# Tuning an antibody against Photobacterium thymidylate kinase

The target, thymidylate kinase from Photobacterium (possibly one domain of it): MVLSECRQLMSQHSFVEARLVHDFLSAGWSIHFIDYEGNDVPLTDTYGIPCSFDSLKQAEDQVNQVGECPVRIDSLFRFAER

The starting antibody Fv: VH: EVQLQESGAELMKPGASVKISCKATGYIVTLYDMEWIKQRPGHSLEWIGEINPFYNVIYYNEKVKGKVTFTADASSNTAYMQLSSLTSEDSAVYYCARQDLYIDYWGQGTTLTVSS VL: DIELTQSPATLSVTPGDSVSLSCRASQSVVGNLHWYQQKSHESPRLLIKYASRLMSGIPSRFSGSGSGTDFTLSINSVETEDFGVYFCQQGWKLPFTFGGGTKLDIK

The predicted pose of the binder on its target:
């Protein structure tokens, strides 16, 4: 879901939290918004490719530009099992 | 069968330090955040803080900053909380609890008594 | 810090009665509010996540409602195993905070 759509959903309080996920392949951080039904909503570009950030701070800053919600760091292996 | 087994009750003197352990079974401790919660008789439950054990990212409640240290040991699958400079106000039951979007499993609690 | 105020402090009921427990937040927690049960000499147990989502294995007589600042835990037809203390907890902002609890007593 692209940035503008994530901002719209955030303004409607649709997300319970943002999870920061490390990706071994890209060696970067991705942002996954979780809604109240538990659905995983990744922040992507217009082609549906998950955005990648070089550091936790850059990823946290990007979440803050979307809006206010709890931010947590997800453990790598839990997502890799999906 | 996720279980969190805490260390046994502690009787301590003021000014001492104590280290409470929380051994996880049924899951790998580095996969989830660990919360620490204090329960005093006659007071609300108090969130002490949390650790992400994989990245060693720690958040402390400001009320306990300088009092508490969190660590974790992946080889023993155990999380730890150390309390320093103990006072009678530290007498409480201390819980470890696993976090995944919400707190889903709690340890049995460790009773700490600080008396002169 | 977000303060959670639970009322009443104690609620005395006969098994079979239906009850509602209140939790009020000092500022909006949106829907990031959870309900726990603690029986004597036990750890807390999560009943309801995100205001209204019943945990697996929790009897359907338990339900939750509310959003923002006002939340309610309801128990339809209280059973003897339901006696204990009920806490609300917000996860919207650090530090996470708990309500003072409502004791559900037999009477």
């Amino acid at each position: 879901m692209v940035l503008s759509e994530c901002r719209q959903l955030m303004s409607q309080h649709s997300f319970v939290e943002a999870r920061l996920v490390h990706d071994f392949l890209s060696a970067g951080w991705s942002i996954h918004f979780i809604d109240y039904e538990g659905n995983d909503v990744p922040l992507t570009d217009t082609y549906g490719i998950p955005c990648s950030f070089d550091s936790l701070k850059q990823a946290e800053d990007q979440v803050n530009q979307v809006g206010e919600c709890p931010v947590r760091i997800d453990s790598l292996f839990r997502f890799a099992e999906r | 069968e996720v279980q969190l087994q805490e260390s046994g009750a502690e009787l301590m003197k003021p000014g001492a330090s104590v280290k409470i352990s929380c051994k996880a079974t049924g899951y790998i401790v580095t996969l989830y955040d660990m919360e620490w919660i204090k329960q005093r008789p006659g007071h609300s439950l108090e969130w002490i803080g949390e650790i992400n054990p994989f990245y060693n990212v720690i958040y402390y409640n400001e009320k306990v900053k300088g009092k508490v240290t969190f660590t974790a040991d992946a080889s023993s699958n155990t999380a730890y909380m150390q309390l320093s400079s103990l006072t009678s106000e530290d007498s409480a039951v201390y819980y470890c609890a696993r976090q995944d979007l919400y707190i889903d499993y709690w340890g049995q609690g460790t009773t700490l008594t600080v008396s002169s | 810090d977000i303060e959670l105020t639970q009322s009443p402090a104690t609620l005395s009921v006969t098994p079979g009665d239906s009850v509602s427990l209140s939790c009020r937040a000092s500022q909006s927690v949106v829907g990031n509010l959870h309900w726990y049960q603690q029986k004597s000499h036990e750890s807390p147990r999560l009943l309801i996540k995100y205001a209204s989502r019943l945990m697996s294995g929790i009897p359907s007589r338990f339900s939750g409602s509310g959003s923002g600042t006002d939340f309610t835990l309801s128990i339809n037809s209280v059973e003897t195993e339901d006696f204990g203390v009920y806490f609300c907890q917000q996860g919207w902002k650090l530090p996470f905070t708990f309500g003072g609890g409502t004791k559900l007593d037999i009477k």

Residues are numbered sequentially along each chain, not by an antibody scheme. Antibody residues are marked heavy or light.

The site spans the target's strands at Val16 to Arg19, Ile34 and Arg72 to Ser75, with nearby loops and helices. It mixes charged side chains, such as Arg72 and Glu68, with nonpolar and aromatic ones, such as Ile73 and Tyr36.

All structures and effects here come from computation, not experiment. Each step is compared with the reference, the best design up to that point.

## 1. Isoleucine in CDR-H1

Problem: Heavy Leu31 packs against target Phe77, and its backbone hydrogen-bonds to target Ser75. What does heavy p.Leu31Ile do?

Solution: Predicted binding is about the same, so the reference stays. Ile31 lies against target Phe77 and Arg78, and the backbone bond moves to Arg78. The two similar side chains seem interchangeable here.

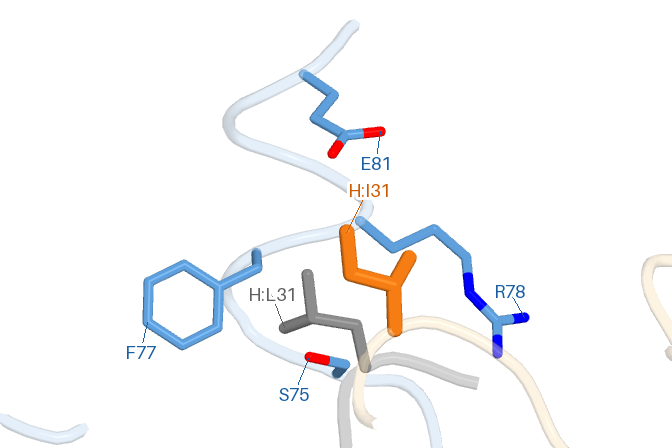
Heavy p.Leu31Ile beside target Ser75, Phe77, Arg78 and Glu81, with the old side chain gray, the new one orange and the target blue. Each close-up shows one of several predicted models, with close polar atoms joined by dashes; the text counts only contacts that most of the models share.

## 2. CDR-H1 and CDR-L2 together

Problem: Heavy Leu31 contacts target Ser75 and Phe77, and heavy Tyr32 grazes Ser75. Light Tyr50 rests on target Val16 and Tyr36, while light Arg53 brushes Tyr36 and Glu37. What follows from heavy p.Leu31Val and p.Tyr32Gln with light p.Tyr50Asp and p.Arg53Asn?

Solution: The variant is far less likely to bind, by the model, and is dropped. It has no reliable placement on the target. Replacing a packed ring with a charged aspartate may be costly, but no single mutation can be blamed.

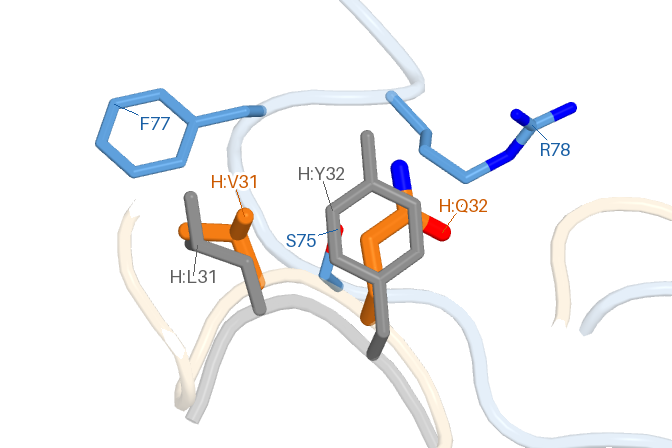
Heavy p.Leu31Val and p.Tyr32Gln with target Ser75, Phe77 and Arg78.

## 3. Phenylalanine in CDR-H1

Problem: Heavy Leu31 still meets target Ser75 and Phe77. How does an aromatic ring fare, with heavy p.Leu31Phe?

Solution: The mutation is computed to be favorable and enters the reference. Phe31 packs against target Phe77 without the backbone bond to Ser75. A broader nonpolar face may suit that aromatic neighbor.

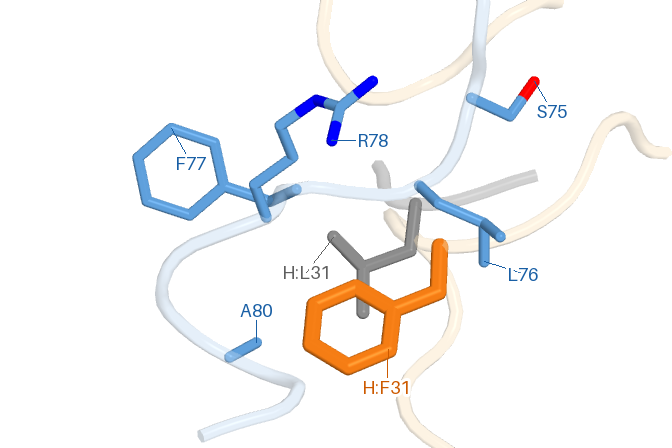
Heavy p.Leu31Phe near target Ser75, Leu76, Phe77 and Arg78.

## 4. Mutations across three loops

Problem: Heavy Tyr55 packs against target Trp29 and Ile73, heavy Val57 meets Ile73, and heavy Tyr32 has no lasting contact. Light Asn32 skims target Val16, Tyr36 and Pro70. What happens with heavy p.Tyr32Leu, p.Tyr55Lys and p.Val57Ile plus light p.Asn32Arg?

Solution: The set is computed to be strongly unfavorable and is discarded. No trustworthy complex emerges. Long, charged side chains may fit these largely nonpolar patches poorly, though their effects cannot be separated from the rest.

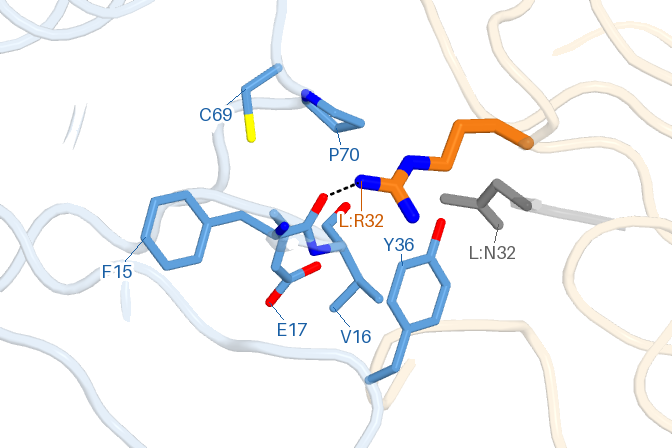
Light p.Asn32Arg among target Val16, Glu17, Tyr36 and Pro70.

## 5. Arginine in CDR-L1

Problem: Light Gly31 only just reaches target Tyr36. What does light p.Gly31Arg change?

Solution: By the model, this design is more likely to bind, and it becomes the reference. Arg31 lies against target Tyr36. Arginine's long stem and flat tip pack well on aromatic rings, probably adding contact that glycine cannot offer.

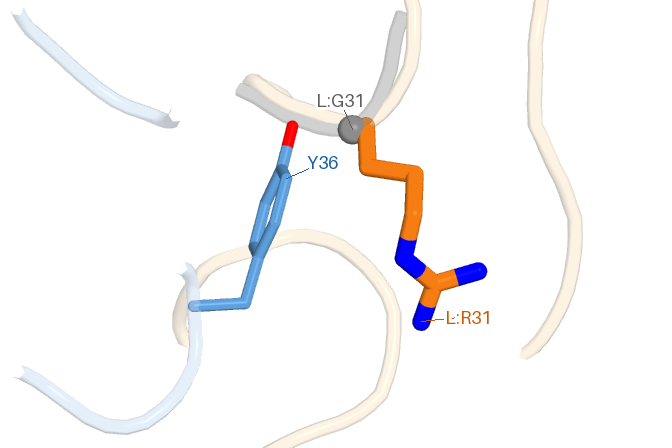
Light p.Gly31Arg next to target Tyr36.

## 6. Three nonpolar replacements

Problem: In the current reference, heavy Phe31 contacts target Phe77, Arg78 and Glu81. Heavy Gln99 leans on target Arg72, and light Tyr50 covers target Val16 and Tyr36. What comes of heavy p.Phe31Leu and p.Gln99Ile with light p.Tyr50Phe?

Solution: Together they are computed to be favorable, and all are carried forward. Heavy Ile99 and light Phe50 keep their predecessors' partners, while the restored heavy Leu31 only skims target Ser75 to Arg78. Heavy Thr30 gains a backbone bond to target Ser75 and heavy Asp33 packs against target Arg72, but heavy Glu35 loses its salt bridge to that arginine.

Having fewer polar groups to bury may help. Since step 3 favored phenylalanine at heavy 31, the return to leucine need not be a gain itself.

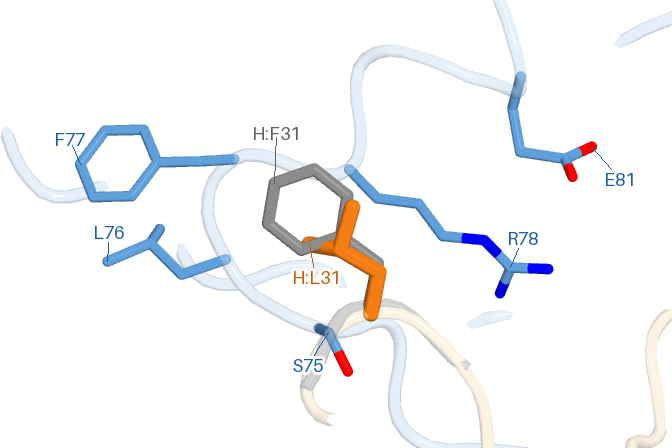
Heavy p.Phe31Leu with target Ser75, Phe77, Arg78 and Glu81.

## 7. Hydroxyl groups and a charge

Problem: Heavy Tyr55 sits on target Trp29 and Ile73, heavy Asp100 forms salt bridges with target Arg19 and Arg78, and light Phe96 grazes target Arg72. What is the effect of heavy p.Tyr55Phe and p.Asp100Asn with light p.Phe96Tyr?

Solution: The computed effect is roughly neutral, and the reference holds. Heavy Phe55 keeps its packing and adds target His22. Heavy Asn100 hydrogen-bonds to target Arg19, and light Tyr96 to target Arg72. The new contacts may offset the lost salt bridges.

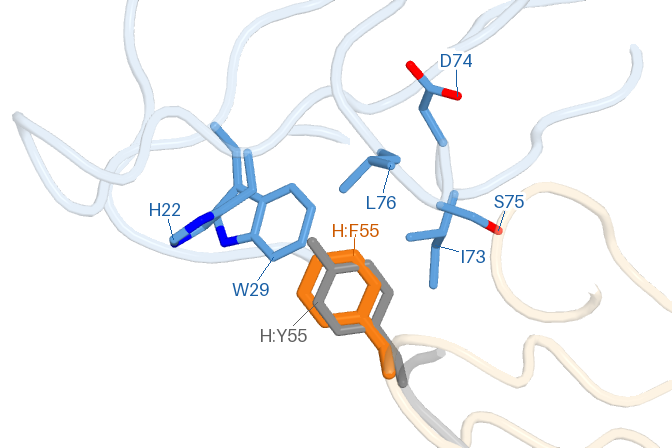
Heavy p.Tyr55Phe near target His22, Trp29 and Ile73.

## 8. Threonine in CDR-H2

Problem: Heavy Tyr55 lays its ring against target Trp29 and Ile73. How does heavy p.Tyr55Thr compare?

Solution: The model makes this variant less likely to bind, so it is set aside. Thr55 has no steady partner, probably because it is too short. CDR-H1 also rearranges, gaining contact with target Arg82 and a salt bridge to Arg78 while losing its bond to Ser75.

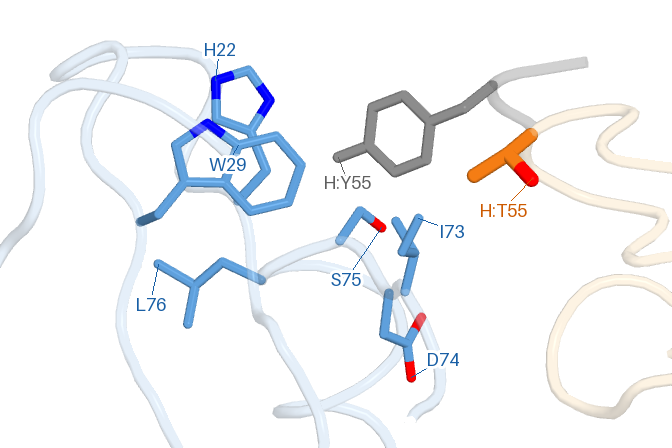
Heavy p.Tyr55Thr with target His22, Trp29 and Ile73.

## 9. Proline in CDR-H1

Problem: Heavy Asp33 packs against target Arg72 and forms a salt bridge with it. What does heavy p.Asp33Pro do?

Solution: It is computed to be unfavorable and is not kept. Pro33 only brushes target Arg72 and Arg78, and heavy Thr30 and Phe54 lose contacts with target Ser75. The missing negative charge is a likely cause, and proline's rigid backbone may contribute.

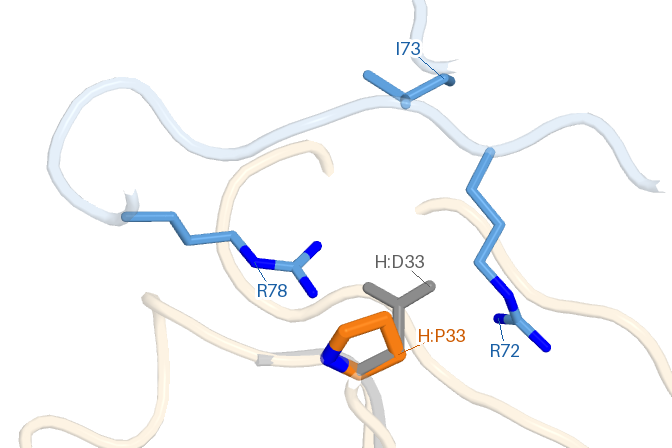
Heavy p.Asp33Pro beside target Arg72, Ile73 and Arg78.

## 10. CDR-H2, CDR-H3 and CDR-L2

Problem: Heavy Asn52 hydrogen-bonds to the backbone of target Ile73, and heavy Tyr55 packs against Trp29 and Ile73. Heavy Asp100 pairs with target Arg19 and Arg78, while light Ser52 has no regular partner. What results from heavy p.Asn52Met, p.Tyr55Phe and p.Asp100Asn plus light p.Ser52Asn?

Solution: The combination is more likely to bind, by the model, and becomes the reference. Heavy Met52 packs against target Ile73, heavy Phe55 lies along Ile73 to Ser75, and heavy Asn100 hydrogen-bonds to target Arg19. Light Asn52 makes no steady contact. CDR-H1 picks up target Arg82, and heavy Asp33 gains a salt bridge to target Arg78.

Those CDR-H1 gains also appear in step 8, so they alone do not explain the result. Nonpolar packing around target Ile73 is a plausible reason, but no variant isolates it.

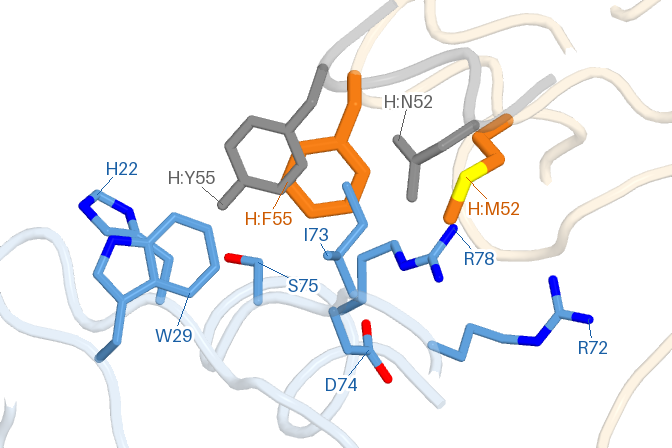
Heavy p.Tyr55Phe and p.Asn52Met around target Trp29, Ile73, Asp74 and Ser75.

## 11. Polar replacements on both chains

Problem: Heavy Asp33 pairs with target Arg72 and Arg78, and heavy Leu101 nestles against target Val16, Glu17 and Ile34. Light Arg53 packs on target Tyr36, bonds to its backbone and forms a salt bridge with Glu37. What about heavy p.Asp33Glu and p.Leu101Asn with light p.Arg53Ser?

Solution: The computed effect is strongly unfavorable, leaving the reference in place. The antibody shifts on the target, and none of the new residues holds a lasting contact. Disturbing several anchors at once probably unseats it.

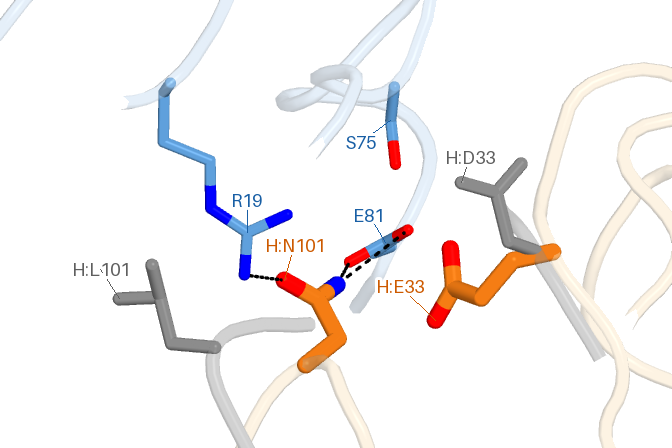
Heavy p.Leu101Asn and p.Asp33Glu with target Arg19, Ser75 and Glu81, the old antibody overlaid on the new pose.

## 12. Histidine in CDR-L3

Problem: Light Lys93 forms a salt bridge with target Glu68. How does light p.Lys93His fare?

Solution: By the model, binding becomes much less likely, and lysine stays. His93 still packs against target Glu68 and hydrogen-bonds to it, but the salt bridge is gone. Histidine is mostly uncharged at neutral pH, which suggests that the positive charge matters here.

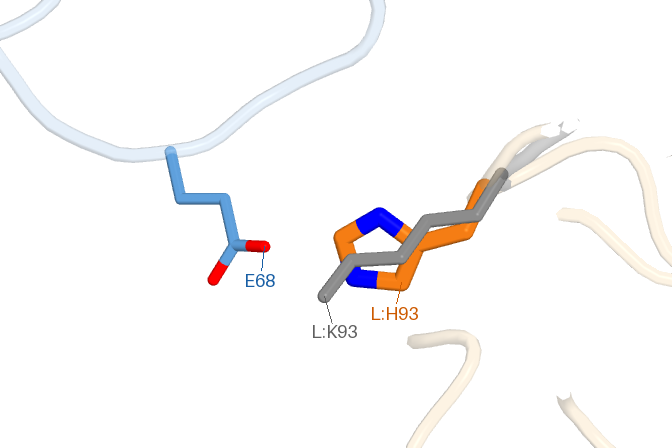
Light p.Lys93His facing target Glu68.

## 13. Isoleucine in CDR-H2

Problem: Heavy Val57 now only grazes target Ile73. What does heavy p.Val57Ile do without the accompanying mutations of step 4?

Solution: It is computed to make little difference and is not adopted. Ile57 touches target Ile73 just as lightly, so the extra carbon apparently finds little to pack against.

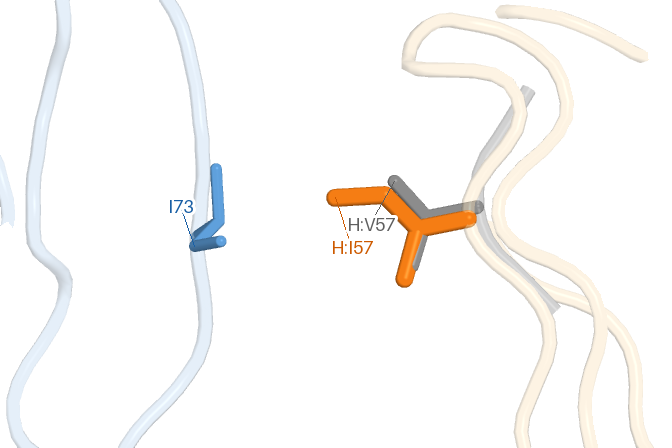
Heavy p.Val57Ile near target Ile73.

## 14. Arginine in CDR-H3

Problem: Heavy Leu101 sits against target Val16, Glu17 and Ile34. What happens with heavy p.Leu101Arg?

Solution: This single mutation is computed to be highly unfavorable, so leucine remains. The model finds no convincing docked arrangement. Despite nearby target Glu17, the patch seems to need a compact nonpolar residue, which also fits the asparagine variant in step 11.

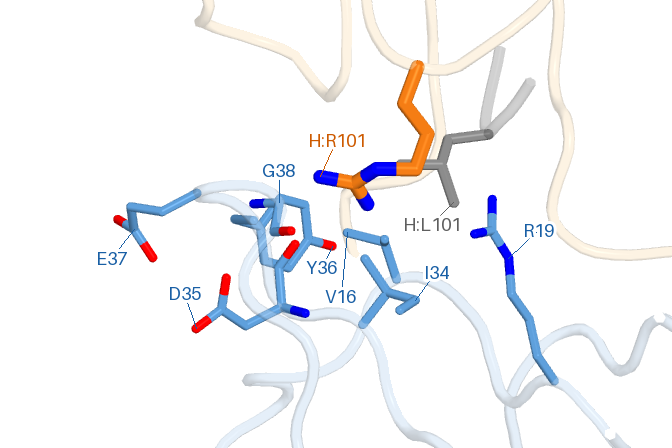
Heavy p.Leu101Arg near target Val16, Arg19, Ile34 and Tyr36, the variant overlaid on the earlier pose.

## 15. Glutamate in CDR-H1

Problem: Heavy Asp33 forms salt bridges with target Arg72 and Arg78. What does heavy p.Asp33Glu do alone?

Solution: The variant is less likely to bind, by the model, and aspartate is retained. Glu33 keeps those salt bridges and adds another to target Arg82, while heavy Phe54 loses contact with target Phe77. The contacts do not clearly explain the result, though the longer side chain may disturb nearby packing.

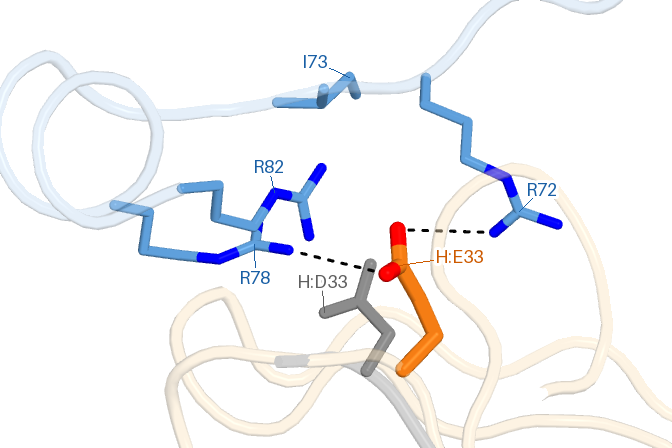
Heavy p.Asp33Glu among target Arg72, Arg78 and Arg82.

## What this target wants

The best design is the reference from step 10: VH: EVQLQESGAELMKPGASVKISCKATGYIVTLYDMEWIKQRPGHSLEWIGEIMPFFNVIYYNEKVKGKVTFTADASSNTAYMQLSSLTSEDSAVYYCARINLYIDYWGQGTTLTVSS VL: DIELTQSPATLSVTPGDSVSLSCRASQSVVRNLHWYQQKSHESPRLLIKFANRLMSGIPSRFSGSGSGTDFTLSINSVETEDFGVYFCQQGWKLPFTFGGGTKLDIK

It carries heavy p.Asn52Met, p.Tyr55Phe, p.Gln99Ile and p.Asp100Asn, with light p.Gly31Arg, p.Tyr50Phe and p.Ser52Asn. Heavy 31 is leucine again. By the model, it is far more likely to bind than the starting antibody, and its interface is confidently predicted.

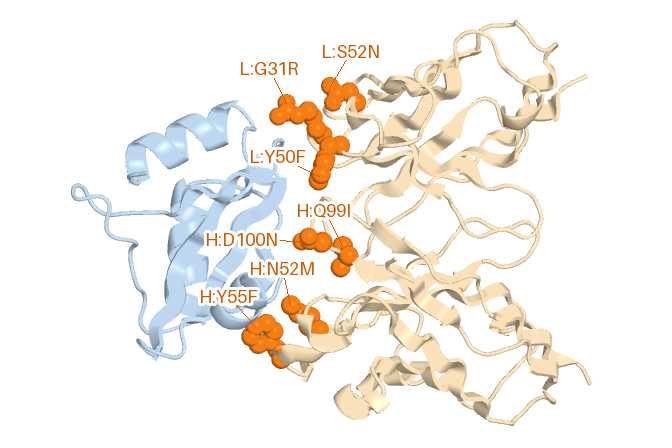
The final complex, with the target pale blue, the antibody pale orange and side chains that differ from the start as orange spheres.

The predictions favor matched charges: a short acid at heavy 33 facing target Arg72 and Arg78, and lysine at light 93 facing target Glu68. Heavy Glu50 also pairs with target Arg72, and light Arg53 with target Glu37, though neither is tested alone.

They also favor leucine at heavy 101 against target Val16 and Ile34, an aromatic ring at heavy 55 beside target Ile73, and arginine at light 31 on target Tyr36. Heavy Met52, heavy Phe54, light Phe50 and light Trp92 supply further packing, with their individual contributions unknown. Heavy 31 accepts several large nonpolar residues, and heavy 57 takes valine or isoleucine.

The predictions argue against a charged residue at heavy 101, a small one at heavy 55, histidine at light 93, and proline or glutamate at heavy 33, even where the change adds a salt bridge.